Designing an antibody Fv against a BON domain-containing protein

The target is a BON domain-containing protein from Chloroflexota.

Target sequence: MMARGAGPAVEAGIERYEIRIKGLLDERWAGHFEGLDIVHERAGTTRLAGPLADQAALYGVLNRLRDLGITLVSVRTIPADGGQS

Starting Fv, numbered sequentially along each chain, with heavy-chain residues marked H:, light-chain residues L: and target residues left unprefixed: VH: DVQLQESGPSLVKPSQTLSLTCSVTGDSNSGDPWSWIRKFPGNRLEYMGYVSSSGRTYYNPSLKSRISITRDTSKNQYYLDLNSVTTEDTATYYCANDNEYYWGQGTLVTVSA VL: DIVLTQSPATLSVTPGNSVSLSCRASQSVSGIIHWYQQKSHESPRLLIKAFNERMSGIPSRFSGSGSGTDFTLSINSVETEDFGMYFCQQLFQVPSTFGGGTKLEIK

Computed backbone of the complex, before any changes:
């Protein structure tokens, strides 16, 4: 832990992402997606959301989705939780 | 290797709670999730639900609030409770883990007055 | 719920011949389909995970293929110990579901 700014919310290089896929993905697979939160939505989609360390981590998640043949709906950045203190 | 064994009553009366234990022995590195699956007469399999090592649970909506799956890590056991059983709950019950790589031997539970 | 339809329901085969067992899903399950063998009075045995990954100790005559909604378990040169029930399971979407099974029996 750094002296300051190093709390859970303050990694300046860390981006938060929202990835939406078709299907109600079983949460047993959460560990395969960098620990992103899995939330089922009424439309029959799944929202994978949370911080990723860098672009390589993002493309790693996207590649795992592609390799499994999962239909991607959207990918976007979302506001950093650290700013919300 | 991991070994799983179901234990509990073989006969339960309607409206009672069916309670089963899965005892786990062997290498503790075997993984999530810790599941219950049942096989009805006529060879139909139904996934009932799971508990994870982090304590997360999932229950099949077909069982709604009747089901509870819990784990006692100090005893290497996990449990199934199924409330308010009817004769339609008669089945062979299996515990399984590691995305169904390891299975118990199965235990037949009959629900009859 | 995702329905898995296995066909045929029963398959009679002479040992030495090759067979294919079908599992079709009512909607895409991606590649997260497992195949199991279950002999009389035994627990299911995982043969193939993730549609094509053969488990350790499973003979190479077993193989899996397919994508999306249409998956196949192939047994090349069936042996007498292969007779029994075969089930597919999708683990992609909750609730996880199983197919109705294919019985492989001696002709």
């Amino acid at each position: 832990m750094m002296a300051r700014g190093a709390g859970p919310a303050v990694e300046a290089g860390i981006e938060r992402y929202e990835i939406r896929i078709k299907g109600l993905l079983d949460e047993r697979w959460a560990g395969h997606f960098e620990g992103l939160d899995i939330v089922h939505e009424r439309a029959g989609t799944t929202r994978l959301a949370g911080p990723l360390a860098d672009q390589a981590a993002l493309y790693g998640v996207l590649n795992r989705l592609r390799d499994l043949g999962i239909t991607l709906v959207s990918v976007r950045t979302i506001p950093a939780d650290g700013g919300q203190s | 290797d991991v070994q799983l064994q179901e234990s509990g009553p073989s006969l339960v009366k309607p409206s009672q709670t069916l309670s089963l234990t899965c005892s786990v022995t062997g290498d503790s590195n075997s993984g999530d999730p810790w599941s219950w699956i049942r096989k009805f007469p006529g060879n139909r399999l139904e996934y009932m639900g799971y508990v994870s090592s982090s304590g997360r649970t999932y229950y099949n909506p077909s069982l709604k609030s009747r089901i509870s799956i819990t784990r006692d890590t100090s005893k290497n056991q996990y449990y199934l409770d199924l409330n308010s059983v009817t004769t339609e709950d008669t089945a062979t019950y299996y515990c399984a883990n590691d995305n169904e790589y390891y299975w118990g031997q199965g235990t037949l539970v009959t629900v009859s007055a | 719920d995702i329905v898995l339809t296995q066909s045929p329901a029963t398959l009679s085969v002479t040992p030495g011949n090759s067979v294919s067992l079908s599992c079709r899903a009512s909607q895409s399950v991606s590649g997260i389909i497992h195949w199991y063998q279950q002999k009389s009075h035994e627990s299911p045995r995982l043969l193939i995970k993730a549609f094509n990954e053969r488990m350790s100790g499973i003979p190479s005559r077993f193989s899996g293929s397919g994508s999306g909604t249409d998956f196949t378990l192939s047994i090349n040169s069936v042996e007498t110990e292969d007779f029994g029930m075969y089930f597919c399971q999708q683990l992609f979407q909750v609730p996880s579901t199983f197919g109705g099974g294919t019985k492989l029996e001696i002709k």

All structures here are computed, and every statement about binding is a prediction from a modeled interface, not a measurement.

Each trial is compared with the template, the best design so far, which is initially the starting Fv. The first trial is H:E100→D + L:F92→M. In CDR-H3, H:E100 forms a salt bridge with R28. In CDR-L3, L:F92 rests against G23, L25 and I70 and makes a backbone hydrogen bond with D26. The pair is predicted to bind more weakly and is dropped. The model cannot place the variant reliably, and this trial alone does not show which replacement is responsible.

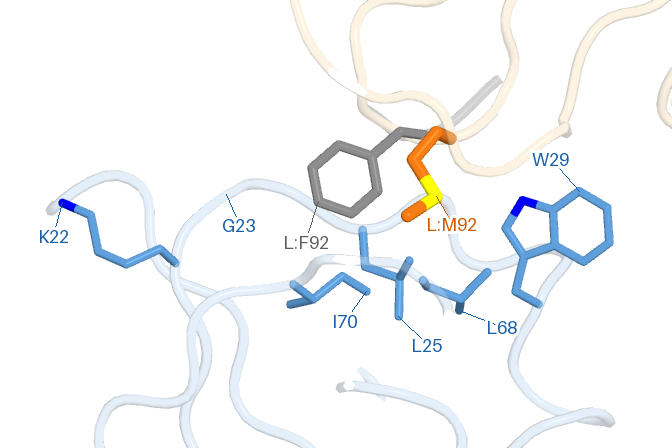
L:F92→M near G23, L25 and I70, with the old side chain in gray, the new one in orange and target residues in blue. Here and below, any dashes link polar atoms that lie close in one sampled model; the text counts only contacts that most of the models share.

Trial 2 is L:V94→Y. This CDR-L3 valine lies against D26, and its backbone hydrogen-bonds to that of L24. The predicted effect is negative, so valine stays. The variant's binding geometry is uncertain, but a large ring may be hard to accommodate so close to the target's loop.

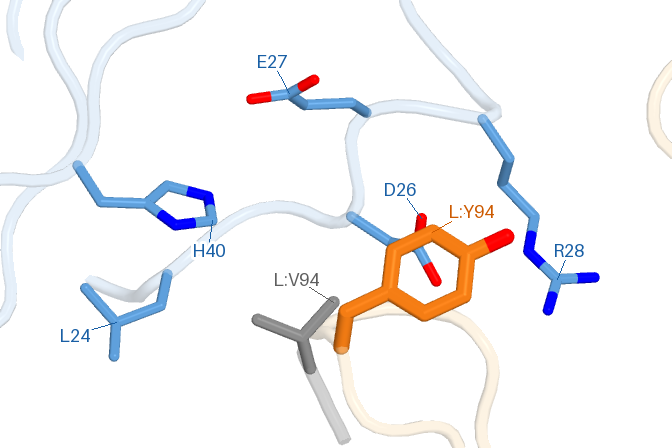
L:V94→Y near L24, D26 and E27, overlaid on the template's pose.

Trial 3 takes H:E100→D alone, shortening the acidic side chain that pairs with R28. The variant is predicted to bind more tightly and becomes the template. H:D100 only grazes R28, and L:L91 loses its packing against W29, so the contacts do not explain the gain. The result does point to L:F92→M as the likely liability in trial 1.

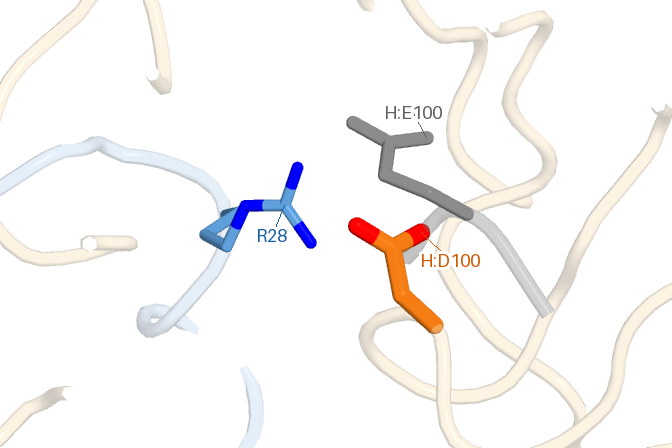
H:E100→D beside R28.

Trial 4 combines H:R56→L + H:N99→F. In the template, H:R56 of CDR-H2 forms a salt bridge with E27, while H:N99 of CDR-H3 hydrogen-bonds to R28 and touches W29. The combination is predicted to be severely damaging and is discarded. No dependable structure emerges. Leucine cannot pair with a carboxylate and phenylalanine adds considerable bulk, so either could be responsible.

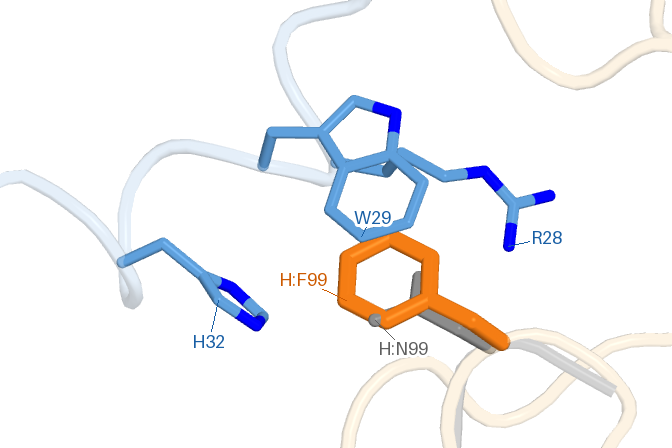
H:N99→F near R28 and W29, overlaid on the template's pose.

Trial 5 is H:N99→L + L:I33→L. H:N99 again starts against R28 and W29, whereas L:I33 in CDR-L1 has no lasting contact with the target. The pair is predicted to be tolerated, with essentially no change, and the template is kept. H:L99 packs against R28, W29 and the target's histidine H32. H:S35 gains a hydrogen bond to R28 and H:Y47 packs against that arginine, but H:Y50 loses its contacts with D26 and its bond to the R28 backbone. These gains and losses plausibly cancel.

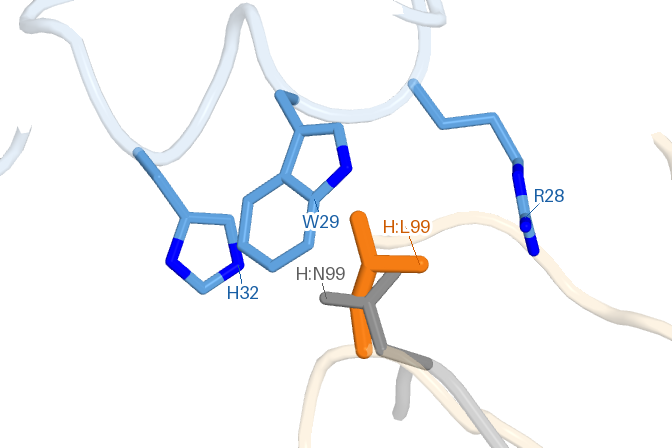
H:N99→L beside the target's R28, W29 and H32.

Trial 6 makes the replacement L:V94→L, where the valine sits against D26. It is predicted to destabilize the complex greatly and is not kept. The model finds no trustworthy arrangement. Since both leucine and tyrosine fare worse, this position probably has little room beyond a valine.

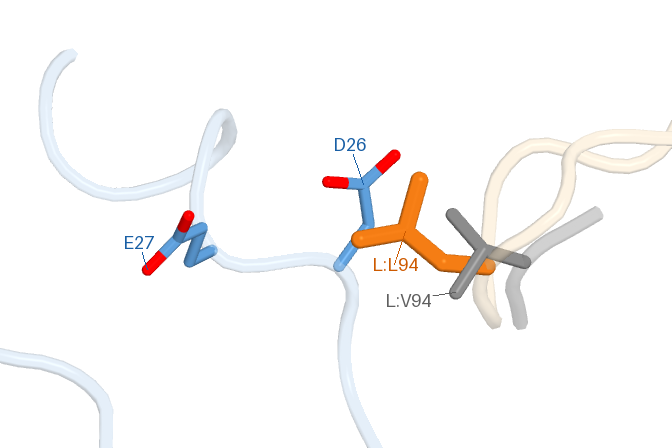
L:V94→L beside D26 and E27.

Trial 7 tests H:Y50→F + L:F92→W. H:Y50 in CDR-H2 lies against D26 and R28, hydrogen-bonding to D26 and to the R28 backbone. L:F92 covers G23 and L25 and keeps its backbone bond to D26. The variant is predicted to bind far more weakly and is set aside, with its placement unresolved. One replacement removes a hydrogen-bonding hydroxyl and the other enlarges a ring at the interface, and their effects cannot be separated.

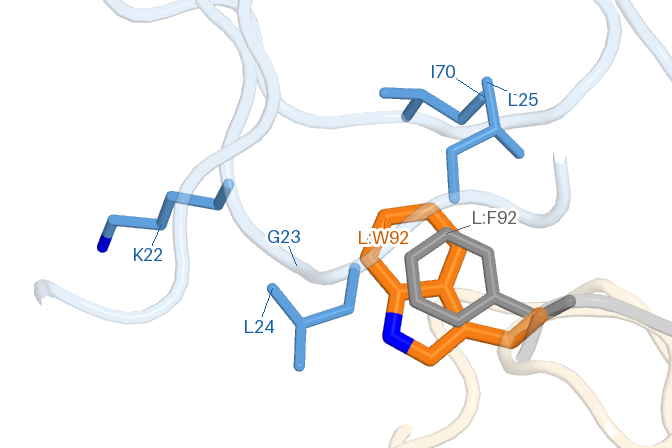
L:F92→W near G23, L25 and I70, overlaid on the template's pose.

In trial 8 the replacement is L:S30→R, at a CDR-L1 serine that touches I70. The predicted effect is strongly negative, and the template stands. There is no reliable structure to inspect, though a long, charged side chain may suit this largely nonpolar spot less well than a small one.

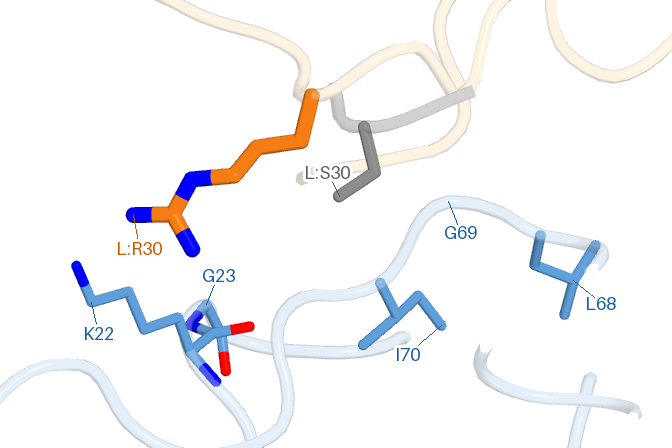
L:S30→R near L68, G69 and I70, overlaid on the template's pose.

Trial 9 is L:L91→G. In the template, this CDR-L3 residue hydrogen-bonds to W29 through its backbone. The replacement is predicted to be highly damaging and is rejected. The complex is no longer modeled with confidence. Glycine retains the backbone atoms needed for the bond, but losing the side chain may leave a cavity and make the loop too flexible to hold them in place.

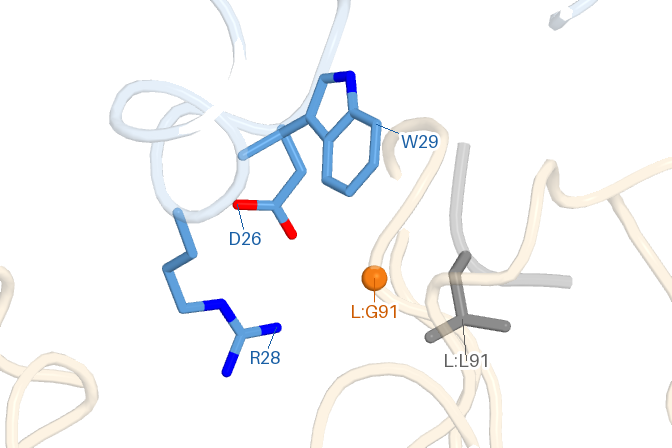
L:L91→G near D26, R28 and W29.

Trial 10 introduces L:Q93→V, at a CDR-L3 glutamine lying against L24. The variant is predicted to bind much more weakly, so glutamine remains. Valine still touches L24, and the contacts offer no explanation for the loss. A more hydrophobic side chain is not automatically a better partner for a leucine.

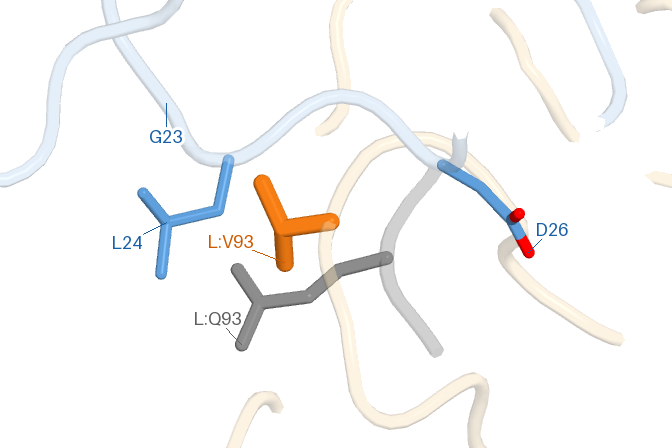
L:Q93→V beside G23, L24 and D26.

Trial 11 is L:I32→Y, in CDR-L1, where the isoleucine nestles against W29 and L68. This is predicted to destabilize the complex severely and is not carried forward. The variant lacks a well-defined position on the target. A compact aliphatic side chain probably fits this hydrophobic patch better than a long, rigid ring.

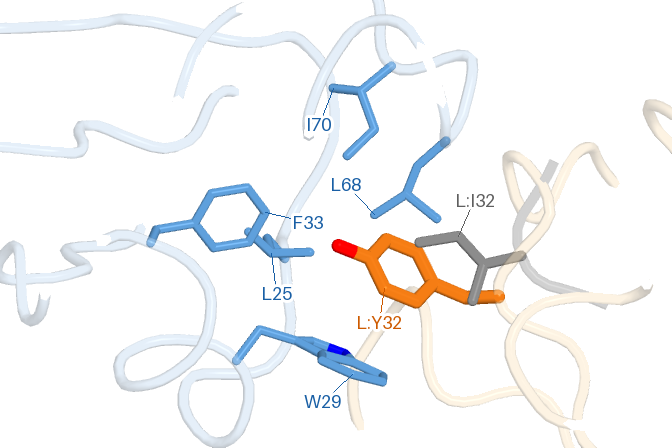
L:I32→Y near W29, L68 and I70.

Trial 12 pairs H:R56→K + H:Y101→G. H:R56 forms the salt bridge with E27, and H:Y101 in CDR-H3 makes no persistent target contact. Together they are predicted to be advantageous, and both enter the template. H:K56 preserves the salt bridge, and H:G101 stays clear of the target. Around R28, H:D98 gains a salt bridge, H:Y47 gains packing, and H:N99 gains a hydrogen bond to the backbone as H:Y50 loses one. Glycine may let CDR-H3 settle better around the arginine, but neither replacement is tested alone, so the credit belongs to the pair.

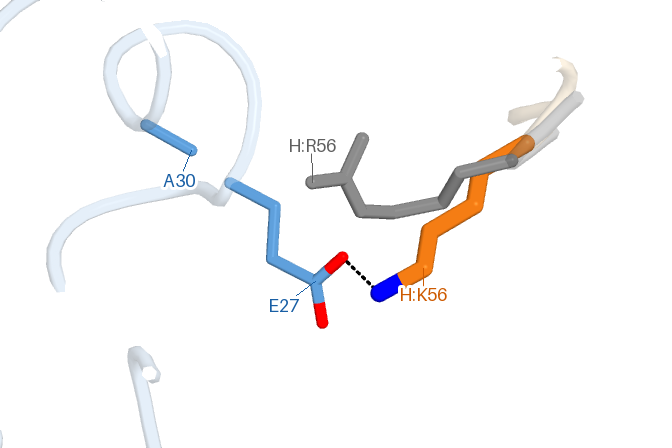
H:R56→K near E27 and A30.

Trial 13 is L:I32→W + L:F51→Q. L:I32 now contacts W29, L68 and I70, while L:F51 in CDR-L2 only brushes D67 and G69. The predicted effect is sharply negative, and neither is kept. No convincing complex is obtained. Crowding by tryptophan would agree with the tyrosine result in trial 11, although the glutamine may also contribute.

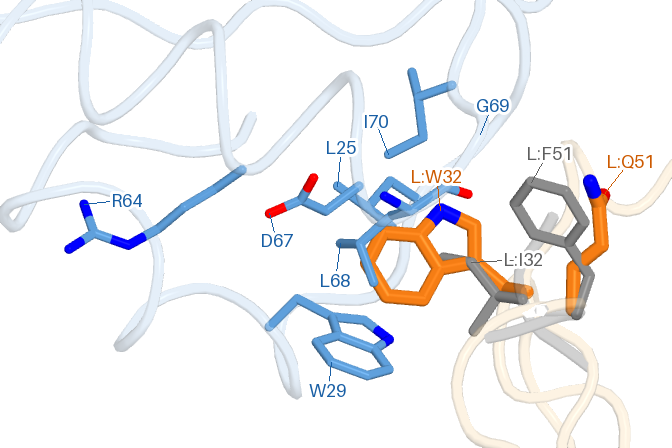
L:I32→W + L:F51→Q near W29, D67, L68, G69 and I70, overlaid on the template's pose.

Trial 14 makes the replacement L:F92→L. The phenylalanine spans G23, L24 and L25 and bonds to D26 backbone to backbone. The variant is predicted to bind far more weakly, and the template is unchanged. Leucine keeps the backbone bond but packs against I70 instead, and the Fv shifts on the target. L:S30 gains contacts with L68 and L:Q93 with G23, while H:Y47 and H:Y50 lose their packing on R28 and H:N99 loses its bond to the R28 backbone. With the methionine and tryptophan variants also faring worse, the size and flat shape of phenylalanine seem to help position the whole interface.

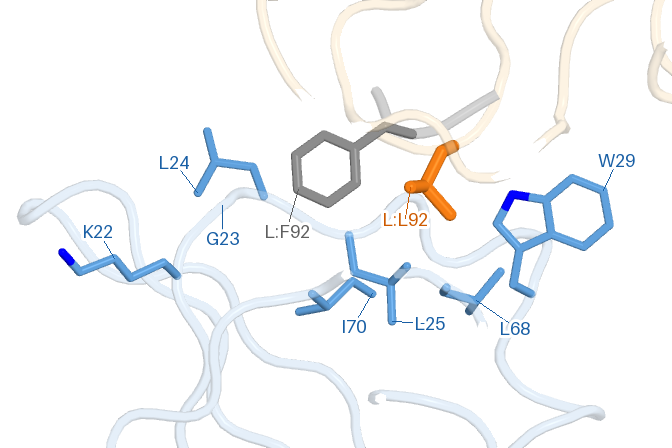
L:F92→L near G23, L24, L25 and I70.

Trial 15 is H:S52→L, at a CDR-H2 serine with no stable target contact. The replacement is predicted to stabilize the complex and joins the template. Leucine reaches E27 and packs against it. A glutamate has nonpolar carbons beneath its charged tip, and covering these probably adds useful contact while leaving the carboxylate available to H:K56.

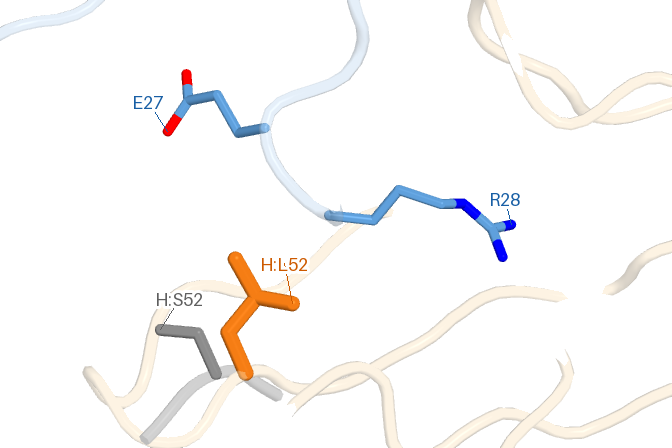
H:S52→L beside E27 and R28.

Trial 16 combines H:L52→Y + H:D98→E. H:L52 rests on E27, and H:D98 forms a salt bridge with R28. The pair is predicted to be very damaging and is dropped. The resulting geometry is uncertain. Tyrosine could crowd E27, or the longer acid could misalign the salt bridge, and the trial does not distinguish these possibilities.

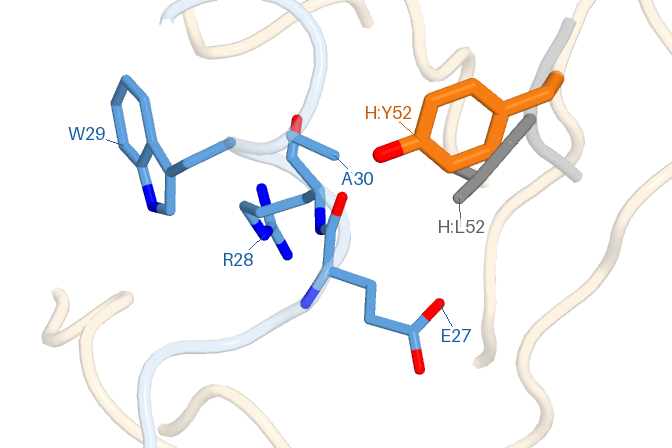
H:L52→Y near E27 and R28, overlaid on the template's pose.

Trial 17 is L:S30→R + L:L91→M. L:S30 touches I70, while L:L91 packs against R28 and W29 and hydrogen-bonds to W29 through its backbone. This variant is predicted to bind much more weakly and is not adopted. L:R30 lies against L68 and hydrogen-bonds to the backbones of D67 and L68. L:M91 retains the R28 contact and the backbone bond but loses the packing on W29, and L:A50 loses contact with L68. The new hydrogen bonds may not repay the lost hydrophobic packing. Arginine alone is already unfavorable in trial 8, so the role of methionine remains open.

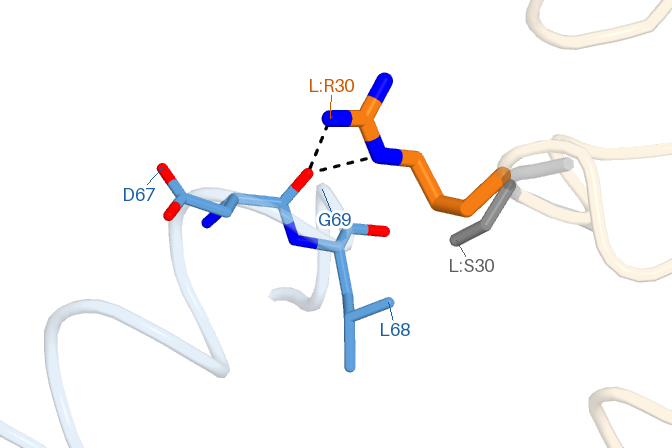
L:S30→R near D67, L68 and G69, with the template overlaid on the variant's pose.

The best design overall is the template from trial 15, carrying H:S52→L + H:R56→K + H:E100→D + H:Y101→G with an unchanged light chain. It is predicted to bind far more tightly than the starting Fv, and its interface is modeled with confidence.

Final sequence: VH: DVQLQESGPSLVKPSQTLSLTCSVTGDSNSGDPWSWIRKFPGNRLEYMGYVLSSGKTYYNPSLKSRISITRDTSKNQYYLDLNSVTTEDTATYYCANDNDGYWGQGTLVTVSA VL: DIVLTQSPATLSVTPGNSVSLSCRASQSVSGIIHWYQQKSHESPRLLIKAFNERMSGIPSRFSGSGSGTDFTLSINSVETEDFGMYFCQQLFQVPSTFGGGTKLEIK

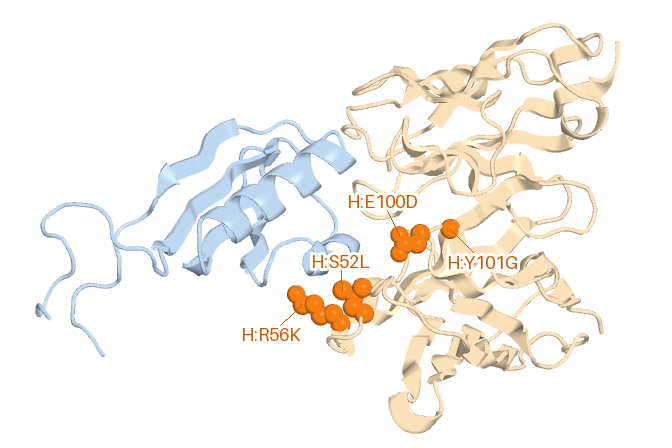
The whole final complex, with the target in pale blue, the Fv in pale orange and side chains that differ from the start as orange spheres.

Against this target, the predictions favor a heavy chain that surrounds R28 and engages its acidic neighbors. R28 receives a salt bridge from H:D98, hydrogen bonds from H:Y47 and H:N99, and packing from H:P33 and H:Y50, which also hydrogen-bonds to D26. E27 is well served by a positive charge at H:56 and a leucine at H:52. Aspartate is preferred to glutamate at H:100, and glycine at H:101 is supported only together with H:K56.

On the light chain, the predictions favor a close fit to the G23 to D26 loop and the hydrophobic patch of W29, L68 and I70. That means a small serine at L:30, aliphatic side chains at L:I32 and L:L91, phenylalanine at L:92, glutamine at L:93 and a compact valine at L:94, with the backbone hydrogen bonds of L:G31, L:L91 and L:F92 preserved. The changes they argue against are aromatic rings at L:32, larger side chains at L:94, arginine at L:30, glycine at L:91, valine at L:93 and reshaping the side chain at L:92.